# Shaping a nanobody against a DUF3791 protein

The target is a DUF3791 domain-containing protein from Bacteroidaceae, possibly just one domain of it.

Target sequence: MDKQIRDIAYFISFCIEQYMNEKGIDENQVISIFSEHNILDYLNEHYEVLHTQSRQWLIAEIDEIINKSKKQ

Starting nanobody, numbered sequentially like the target: QVQLQESGGGLVAAGGSLRLSCAASGNFSGVFAVGWYRQAPGKERELVASIIAGGYTLYADSVKGRFTISRDNAKNTVYLAMASLKPEDTAVYYCAAHQRLGRFEQPYGGNVKEYWGQGTQVTVSS

The two are predicted to dock like this:
Amino acid sequence: MDKQIRDIAYFISFCIEQYMNEKGIDENQVISIFSEHNILDYLNEHYEVLHTQSRQWLIAEIDEIINKSKKQ
Amino acid sequence: QVQLQESGGGLVAAGGSLRLSCAASGNFSGVFAVGWYRQAPGKERELVASIIAGGYTLYADSVKGRFTISRDNAKNTVYLAMASLKPEDTAVYYCAAHQRLGRFEQPYGGNVKEYWGQGTQVTVSS
């Protein structure tokens, strides 16, 4: 039984919920930010490496991507 | 509790198109994905497509470019549009909802409850 797609879906959902909790914003706000900055594609494409990282590392990485996208 | 009901299956000629519907009801708190699975006789059930938060979609390689998963939140319904159908797409198609139990604590391996529909038969004739 191939669970890879299911595991990616779980991982992306984890990232959304943890970002909600860290920033104190609701799910729709996170989805909007993630969509604007292509975070969902990033999480999907790099799942194999990213899912082994800590919550803290993942939030910092997402913030880094968002910050670079806003400026230049 | 999540209840799922599939519809839209049937007999279709190869190269044809079909749209499946998965009507959902109940408490969606913690549901992070809805997926379409299929099972041909004598084979294991396999995931075909999944849709997650924000409408992000994931597909098995075997159906990419031919199948499209989508969601109508107003109707609590998830669809699978199937085009360029082949005889090997013949299977019972199941809708499933995936609900996390408890809070997300790790980016992997959490406890997930699955809810399944009864299935709808798709038969593609050559």

All structures here are computed, and every change in binding reflects how a structure prediction model scores the interface, not a measurement.

## CDR1 and CDR3 around the target's Tyr10 and Phe14

The first mutant combines F32A and P107A. In CDR1, Phe32 rests on the target's Ala9, Tyr10 and Ser13, while Pro107 in CDR3 meets its Phe11, Phe14, His51 and Leu58. By the model, this mutant is far less likely to bind than the starting design. No reliable pose emerges, perhaps because too much nonpolar surface disappears at once.

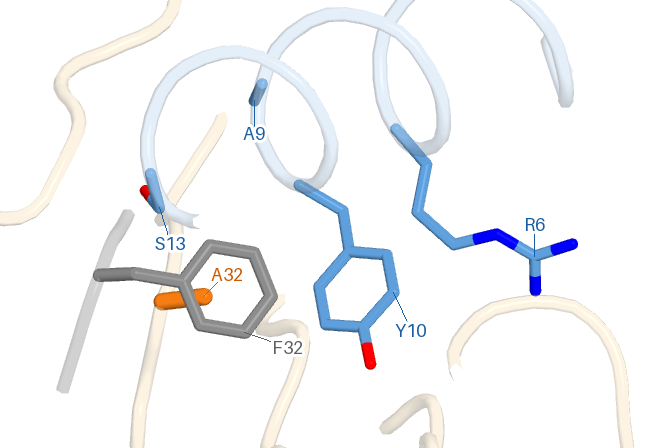
F32A beside the target's Ala9, Tyr10 and Ser13, with the old side chain gray, the new one orange and target residues blue. Here and below, any dashes link polar atoms that lie close in one sampled model; a bond that most other predictions lack is treated as absent in the text.

R103G and Q106G remove two CDR3 side chains. Arg103 has no lasting contact with the target, and Gln106 only grazes its Tyr10 and Phe14. The score is essentially unchanged, and the starting design stays. The glycines make no new contacts, so neither original side chain seems to contribute much.

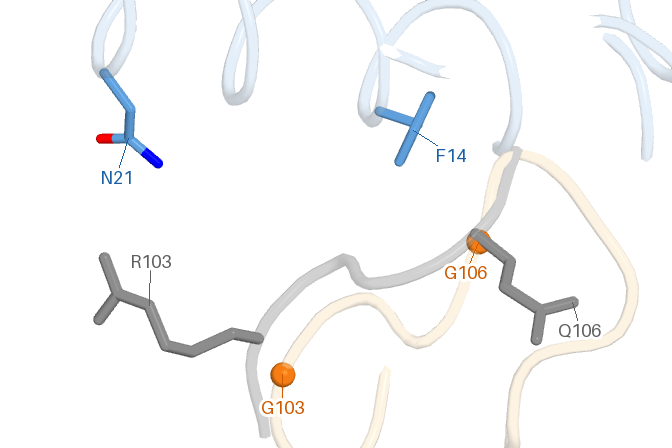
Q106G and R103G with the target's Phe14 and Asn21.

## CDR2 near the target's Asn44, and the CDR3 loop

Next, Y56H accompanies Q106Y. Tyr56 in CDR2 lies against the target's Ile12, Leu40, Asp41 and Asn44, hydrogen bonding to the last two. This pair is inferior by the score. His56 reaches only Leu40 and Asp41 and forms neither bond. Tyr106 gains the target's Phe11, Phe14 and His51, including a hydrogen bond to the His51 backbone, but that apparently brings no net benefit.

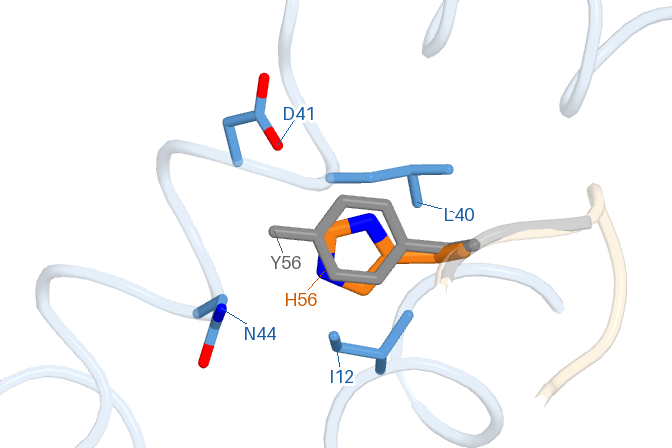
Y56H among the target's Ile12, Leu40, Asp41 and Asn44.

A53H changes a CDR2 residue that brushes the target's Ile16, Glu27 and Ile31, and P107L replaces the proline beside its Phe11 and Phe14. The model finds binding less likely. His53 hydrogen bonds to the target's Glu27, while Leu107 keeps Phe11 and His51 but loses Phe14 and the target's Leu58. Proline restricts the backbone, so loop shape may matter too.

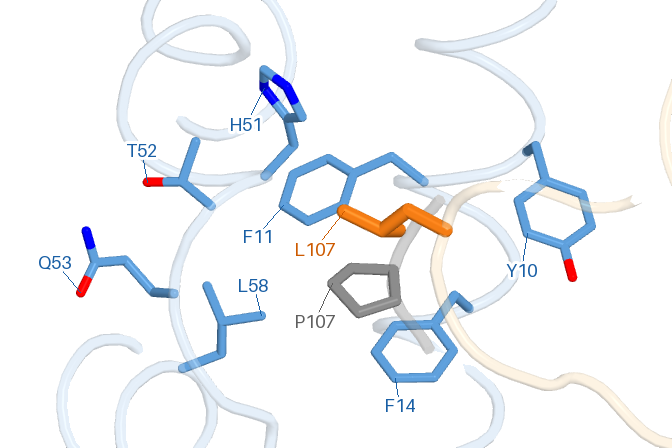
P107L near the target's Phe11, Phe14, His51 and Leu58.

G54S, Y56E and Q106V come together. Gly54 just skims the target's Ile31, Tyr56 covers the patch around its Asp41, and Gln106 sits at the interface's edge. The result is an inferior score. Ser54 picks up the target's Leu40 and Val106 stays peripheral, but Glu56 hardly reaches even Asn44. A negative charge near the target's Asp41 is plausibly a poor fit.

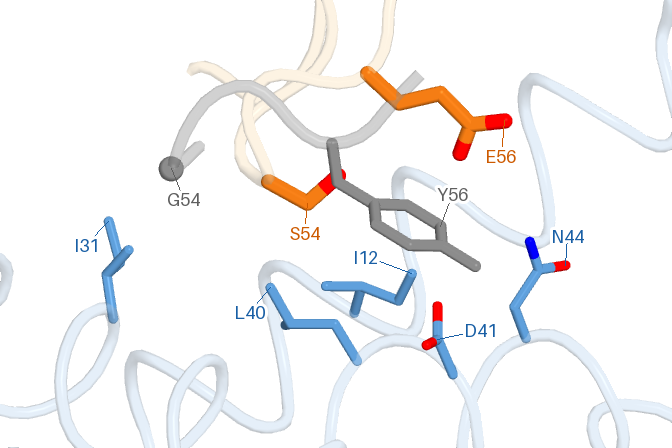
Y56E and G54S with the target's Ile31, Leu40, Asp41 and Asn44.

Y56F removes Tyr56's hydrogen-bonding hydroxyl, alongside P107L at the target's aromatic patch and G110D at a CDR3 glycine that grazes its Tyr10. This mutant is less likely to bind, by the model. Phe56 keeps all the tyrosine's packing but neither hydrogen bond, Leu107 touches only the target's Phe14 and His51, and Asp110 finds no partner. Any of the three could be responsible.

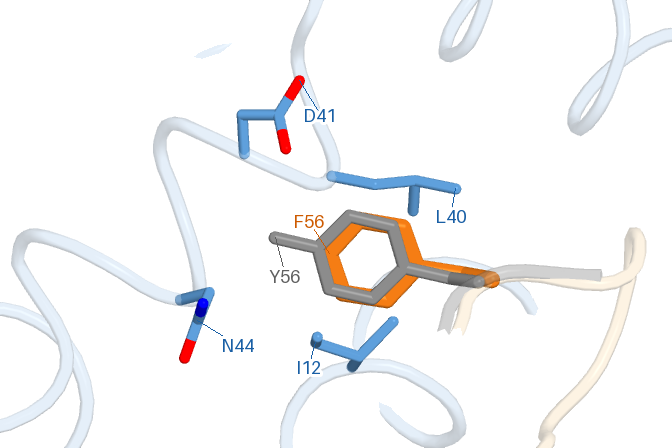
Y56F against the target's Ile12, Leu40, Asp41 and Asn44.

Y56L and L58E alter two CDR2 contacts: Tyr56 at the target's Asp41 and Asn44, and the binder's Leu58 on the target's Ile5, Ile8 and Ala9. The score holds about level, so the starting design remains. Leu56 keeps Leu40 and Asn44, while Glu58 merely brushes Asn44. New contacts from the binder's Phe32 to the target's Arg6, and from its Tyr37 and His98 to the target's Met1, may compensate. Tyr56's hydrogen bonds thus appear dispensable in some settings.

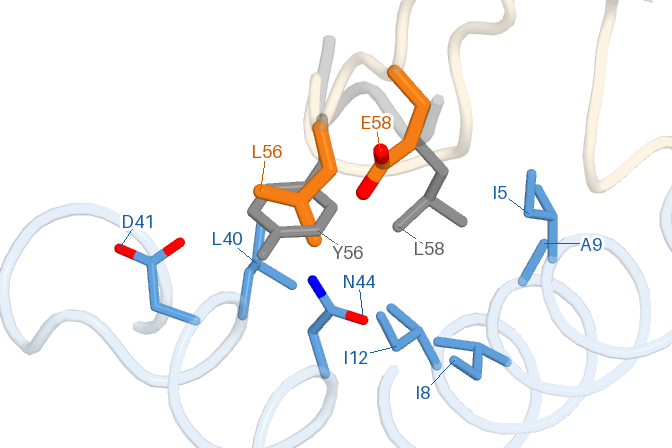
Y56L and L58E with the target's Ile5, Ile8, Ala9, Leu40 and Asn44.

## The target's Ala9 to Glu17 stretch and His51

I52L reshapes a CDR2 side chain sitting on the target's Ala9 and Ile12, and Y108T shrinks a CDR3 residue touching its His51. Superior by the score, this mutant becomes the best design so far, and both replacements carry forward. Leu52 keeps the same partners, while Thr108 contacts the target's Tyr47 as well as His51. The smaller threonine may let the loop settle closer, though leucine's shape could also be helping.

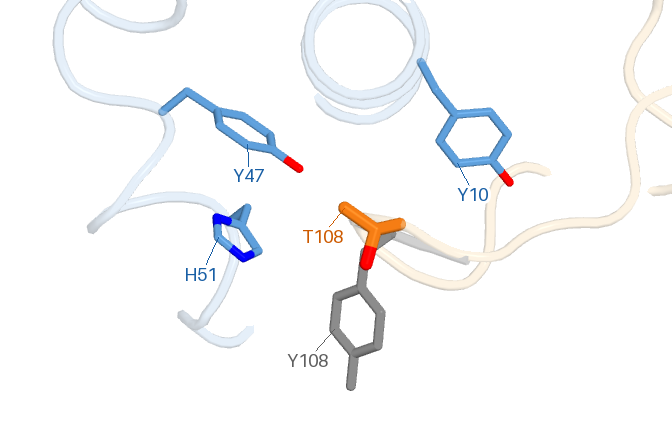
Y108T near the target's Tyr10, Tyr47 and His51.

On that background come F32K and L52V, replacing the ring on the target's Ala9, Tyr10 and Ser13 and the leucine on its Ala9 and Ile12. Predicted binding becomes far less likely, and the model settles on no dependable pose. Adding a charge while shortening a hydrophobic neighbor probably undermines the packing around the target's Ala9.

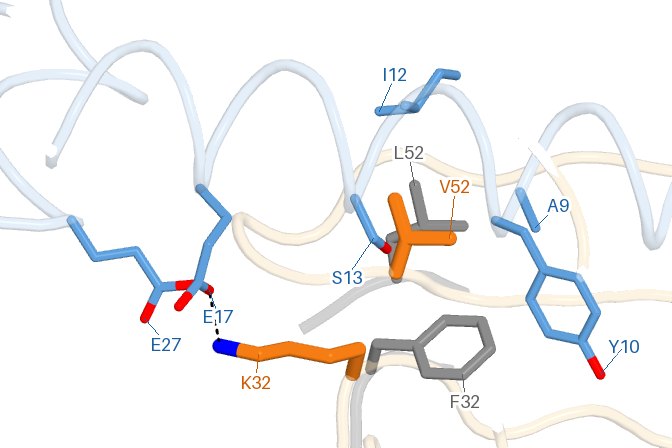
F32K and L52V with the target's Ala9, Tyr10, Ile12 and Ser13.

G54Y and F104Y introduce two tyrosines. Gly54 is only just within reach of the target's Ile31, whereas Phe104 in CDR3 lies along its Tyr10, Ser13, Phe14 and Glu17, with backbone hydrogen bonds to Glu17 and Gln18. The mutant is inferior by the score. Tyr54 spreads over the target's Ser13, Ile16, Glu27 and Ile31, and Tyr104 keeps its packing but loses the Glu17 bond. That loss may matter, and the added contacts bring no overall gain.

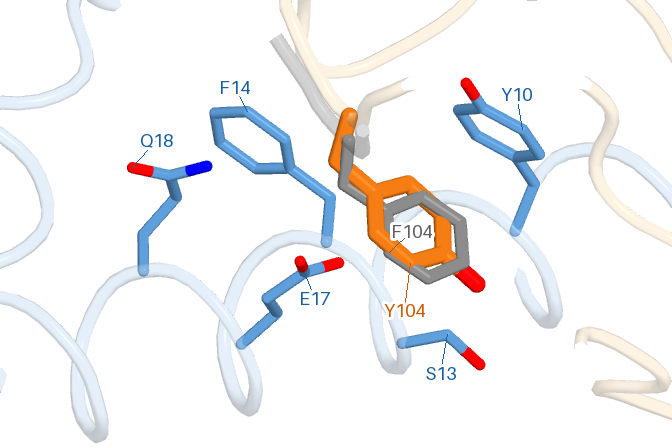
F104Y along the target's Tyr10, Ser13, Phe14, Glu17 and Gln18.

A33L, Q106I and N111E all change marginal positions. Ala33 in CDR1 scarcely meets the target's Ala9, Gln106 skims its Tyr10 and Phe14, and Asn111 in CDR3 has no stable partner. The model rates this mutant more likely to bind, and all three replacements join the best design so far. Leu33 packs against the target's Ala9 and Tyr10, and the binder's His98 gains a hydrogen bond to Tyr10, though a few contacts elsewhere lapse. Ile106 and Glu111 remain peripheral, which suggests, without proving, that Leu33 helps by filling space.

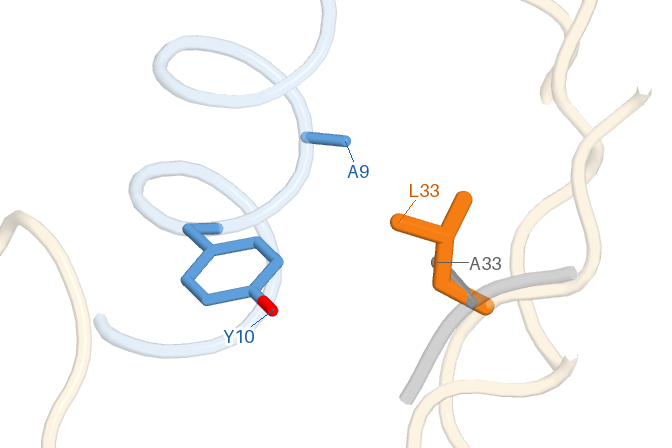
A33L beside the target's Ala9 and Tyr10.

Y56G removes the ring from the target's Asp41 and Asn44, while F104Y changes a residue now resting on its Ser13 and Phe14. The score is far inferior. Gly56 holds no steady contact, the pose shifts, and the binder's Leu52 lets go of the target's Ile12. Tyr104 adds packing and a hydrogen bond to the target's Ser13, but again loses the Glu17 bond. Emptying position 56 probably leaves CDR2 poorly supported.

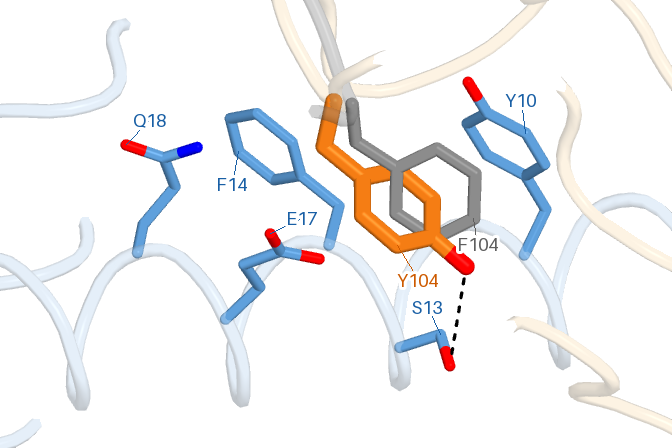
F104Y with the target's Ser13, Phe14, Glu17 and Gln18.

## The target's Arg6, Ile5 and aromatic patch

Y56H, at the tyrosine bonded to the target's Asp41 and Asn44, now pairs with E114H, at the CDR3 glutamate that forms a salt bridge with its Arg6. By the model, binding is much less likely. His56 again keeps only Leu40 and Asp41, and His114 trades the salt bridge for a hydrogen bond to the target's Tyr10. Weakening two separate attachment points may explain the size of the drop.

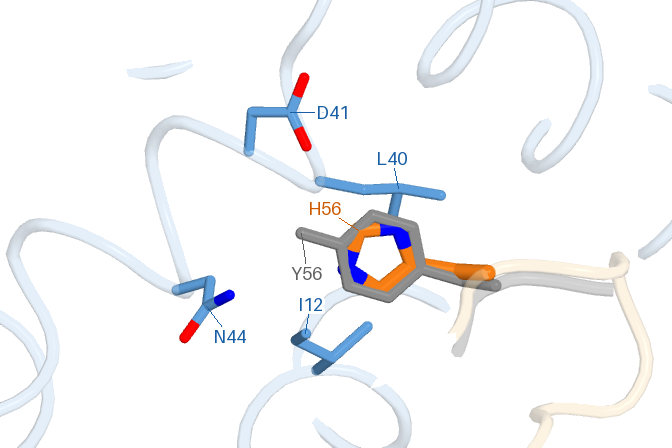
Y56H beside the target's Ile12, Leu40, Asp41 and Asn44.

F32V and P107F move an aromatic ring from one loop to another. At this stage Phe32 touches the target's Tyr10 and Ser13, and Pro107 has no persistent contact. This combination is greatly inferior by the score. Val32 keeps both partners and Phe107 gains the target's Tyr10, Phe11, Phe14 and His51. The binder's Leu33 does lose the target's Ala9, and Phe104 its bond to Glu17, but the contacts hardly explain so large a fall.

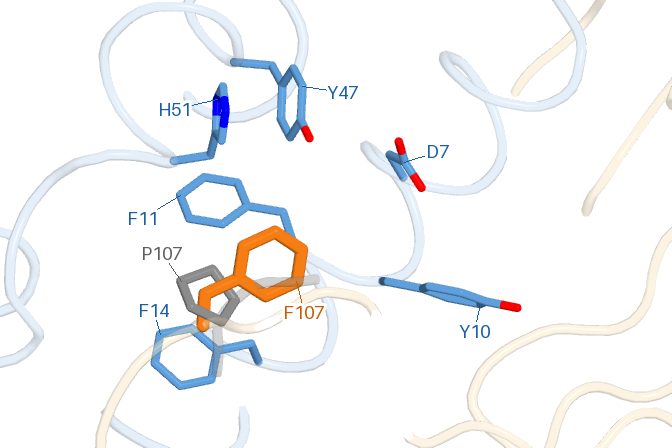
P107F among the target's Tyr10, Phe11, Phe14 and His51.

L52V and L58I swap two CDR2 leucines, the first on the target's Ala9 and Ile12 and the second on its Ile8 and Ala9. The model judges the mutant less likely to bind. Val52 retains its partners, but Ile58 touches only the target's Ile5, and the pose moves, taking the binder's Phe32 off the target's Ser13. Both new side chains branch close to the backbone, which may fit this helix surface less well.

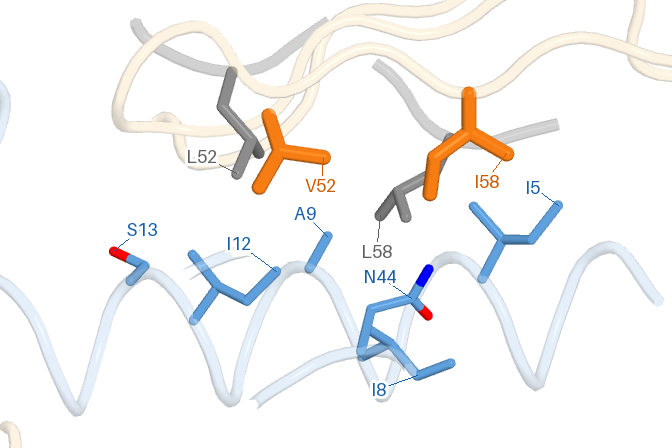
L52V and L58I with the target's Ile5, Ile8, Ala9 and Ile12.

G55N, I106E and P107Y change residues with little hold on the target. Gly55 in CDR2 and Pro107 lack steady contacts, and Ile106 only brushes the target's Phe14. The score barely moves, and none is adopted. Asn55 and Tyr107 find no regular partners, and Glu106 just grazes the target's Arg55. Proline at 107 therefore does not seem an absolute requirement.

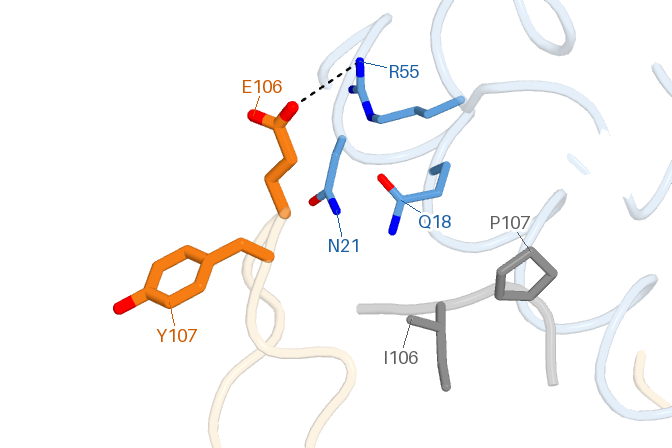
P107Y and I106E near the target's Gln18, Asn21 and Arg55, with the old binder laid onto the new pose.

L58W enlarges the binder residue on the target's Ile8 and Ala9, and E105Y changes a CDR3 glutamate that skims its Phe14. This mutant is superior by the score, and both replacements enter the best design so far. Trp58 spans the target's Ile5, Ala9, Ile12 and Asn44 and hydrogen bonds to Asn44, while the framework's Tyr37 gains a bond to the target's Asp2. Tyr105 only grazes the target's Tyr10. Tryptophan, with a broad ring and a hydrogen-bond donor, is the likelier contributor, though it is not tested alone.

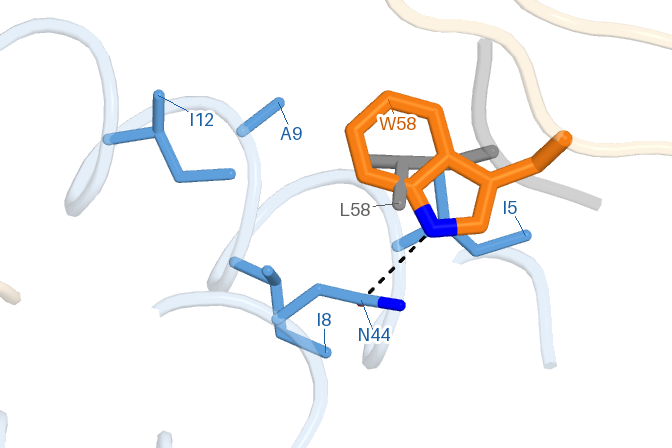
L58W with the target's Ile5, Ile8, Ala9, Ile12 and Asn44.

F32W and P107M replace residues that now contact the target's Ala9, Tyr10 and Ser13, and its Phe11 and Phe14, respectively. Binding is less likely, by the model. Trp32 loses Ser13, while Met107 extends to the target's His51, Gln53, Ser54 and Leu58. Tryptophan may be too bulky at 32, and a wider reach from 107 again comes without a gain.

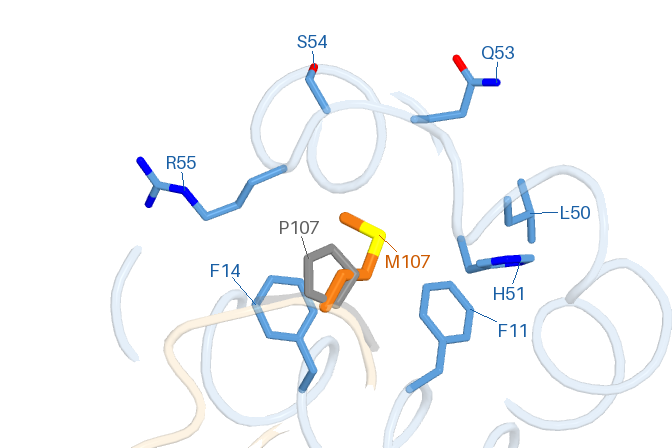
P107M near the target's Phe11, Phe14, His51, Gln53 and Ser54.

## What this target wants

The best design overall carries A33L, I52L, L58W, E105Y, Q106I, Y108T and N111E. It is far superior to the start by the score, with a confidently predicted interface.

Final sequence: QVQLQESGGGLVAAGGSLRLSCAASGNFSGVFLVGWYRQAPGKERELVASILAGGYTWYADSVKGRFTISRDNAKNTVYLAMASLKPEDTAVYYCAAHQRLGRFYIPTGGEVKEYWGQGTQVTVSS

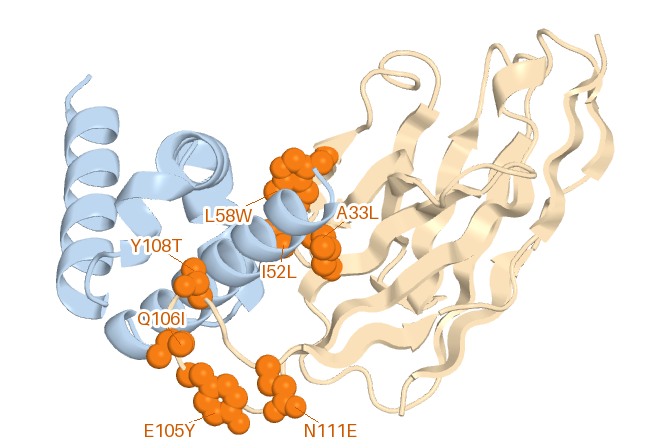
The final complex, with the target pale blue, the binder pale orange and side chains that differ from the start as orange spheres.

The predictions favor hydrophobic cover around the target's Ala9 and Ile12, supplied by the binder's Phe32, Leu33, Leu52 and Trp58. Beside that, they favor rings that also hydrogen bond: Tyr56 to the target's Asp41 and Asn44, and Trp58 to Asn44.

In CDR3, the favored arrangement keeps Phe104 and the salt-bridging Arg100 at the target's Glu17, Pro107 on its Phe11 and Phe14, and a compact Thr108 at its Tyr47 and His51. Glu114 seems worth keeping, although its salt bridge is absent from the final model. Binder positions 103 and 106 appear tolerant.

Because replacements always come in groups, individual effects remain inferences. Still, the predictions argue against replacing Phe32, against valine at 52, tyrosine at 104, and glycine, histidine or glutamate at 56, and against enlarging position 107 simply to touch more of the target.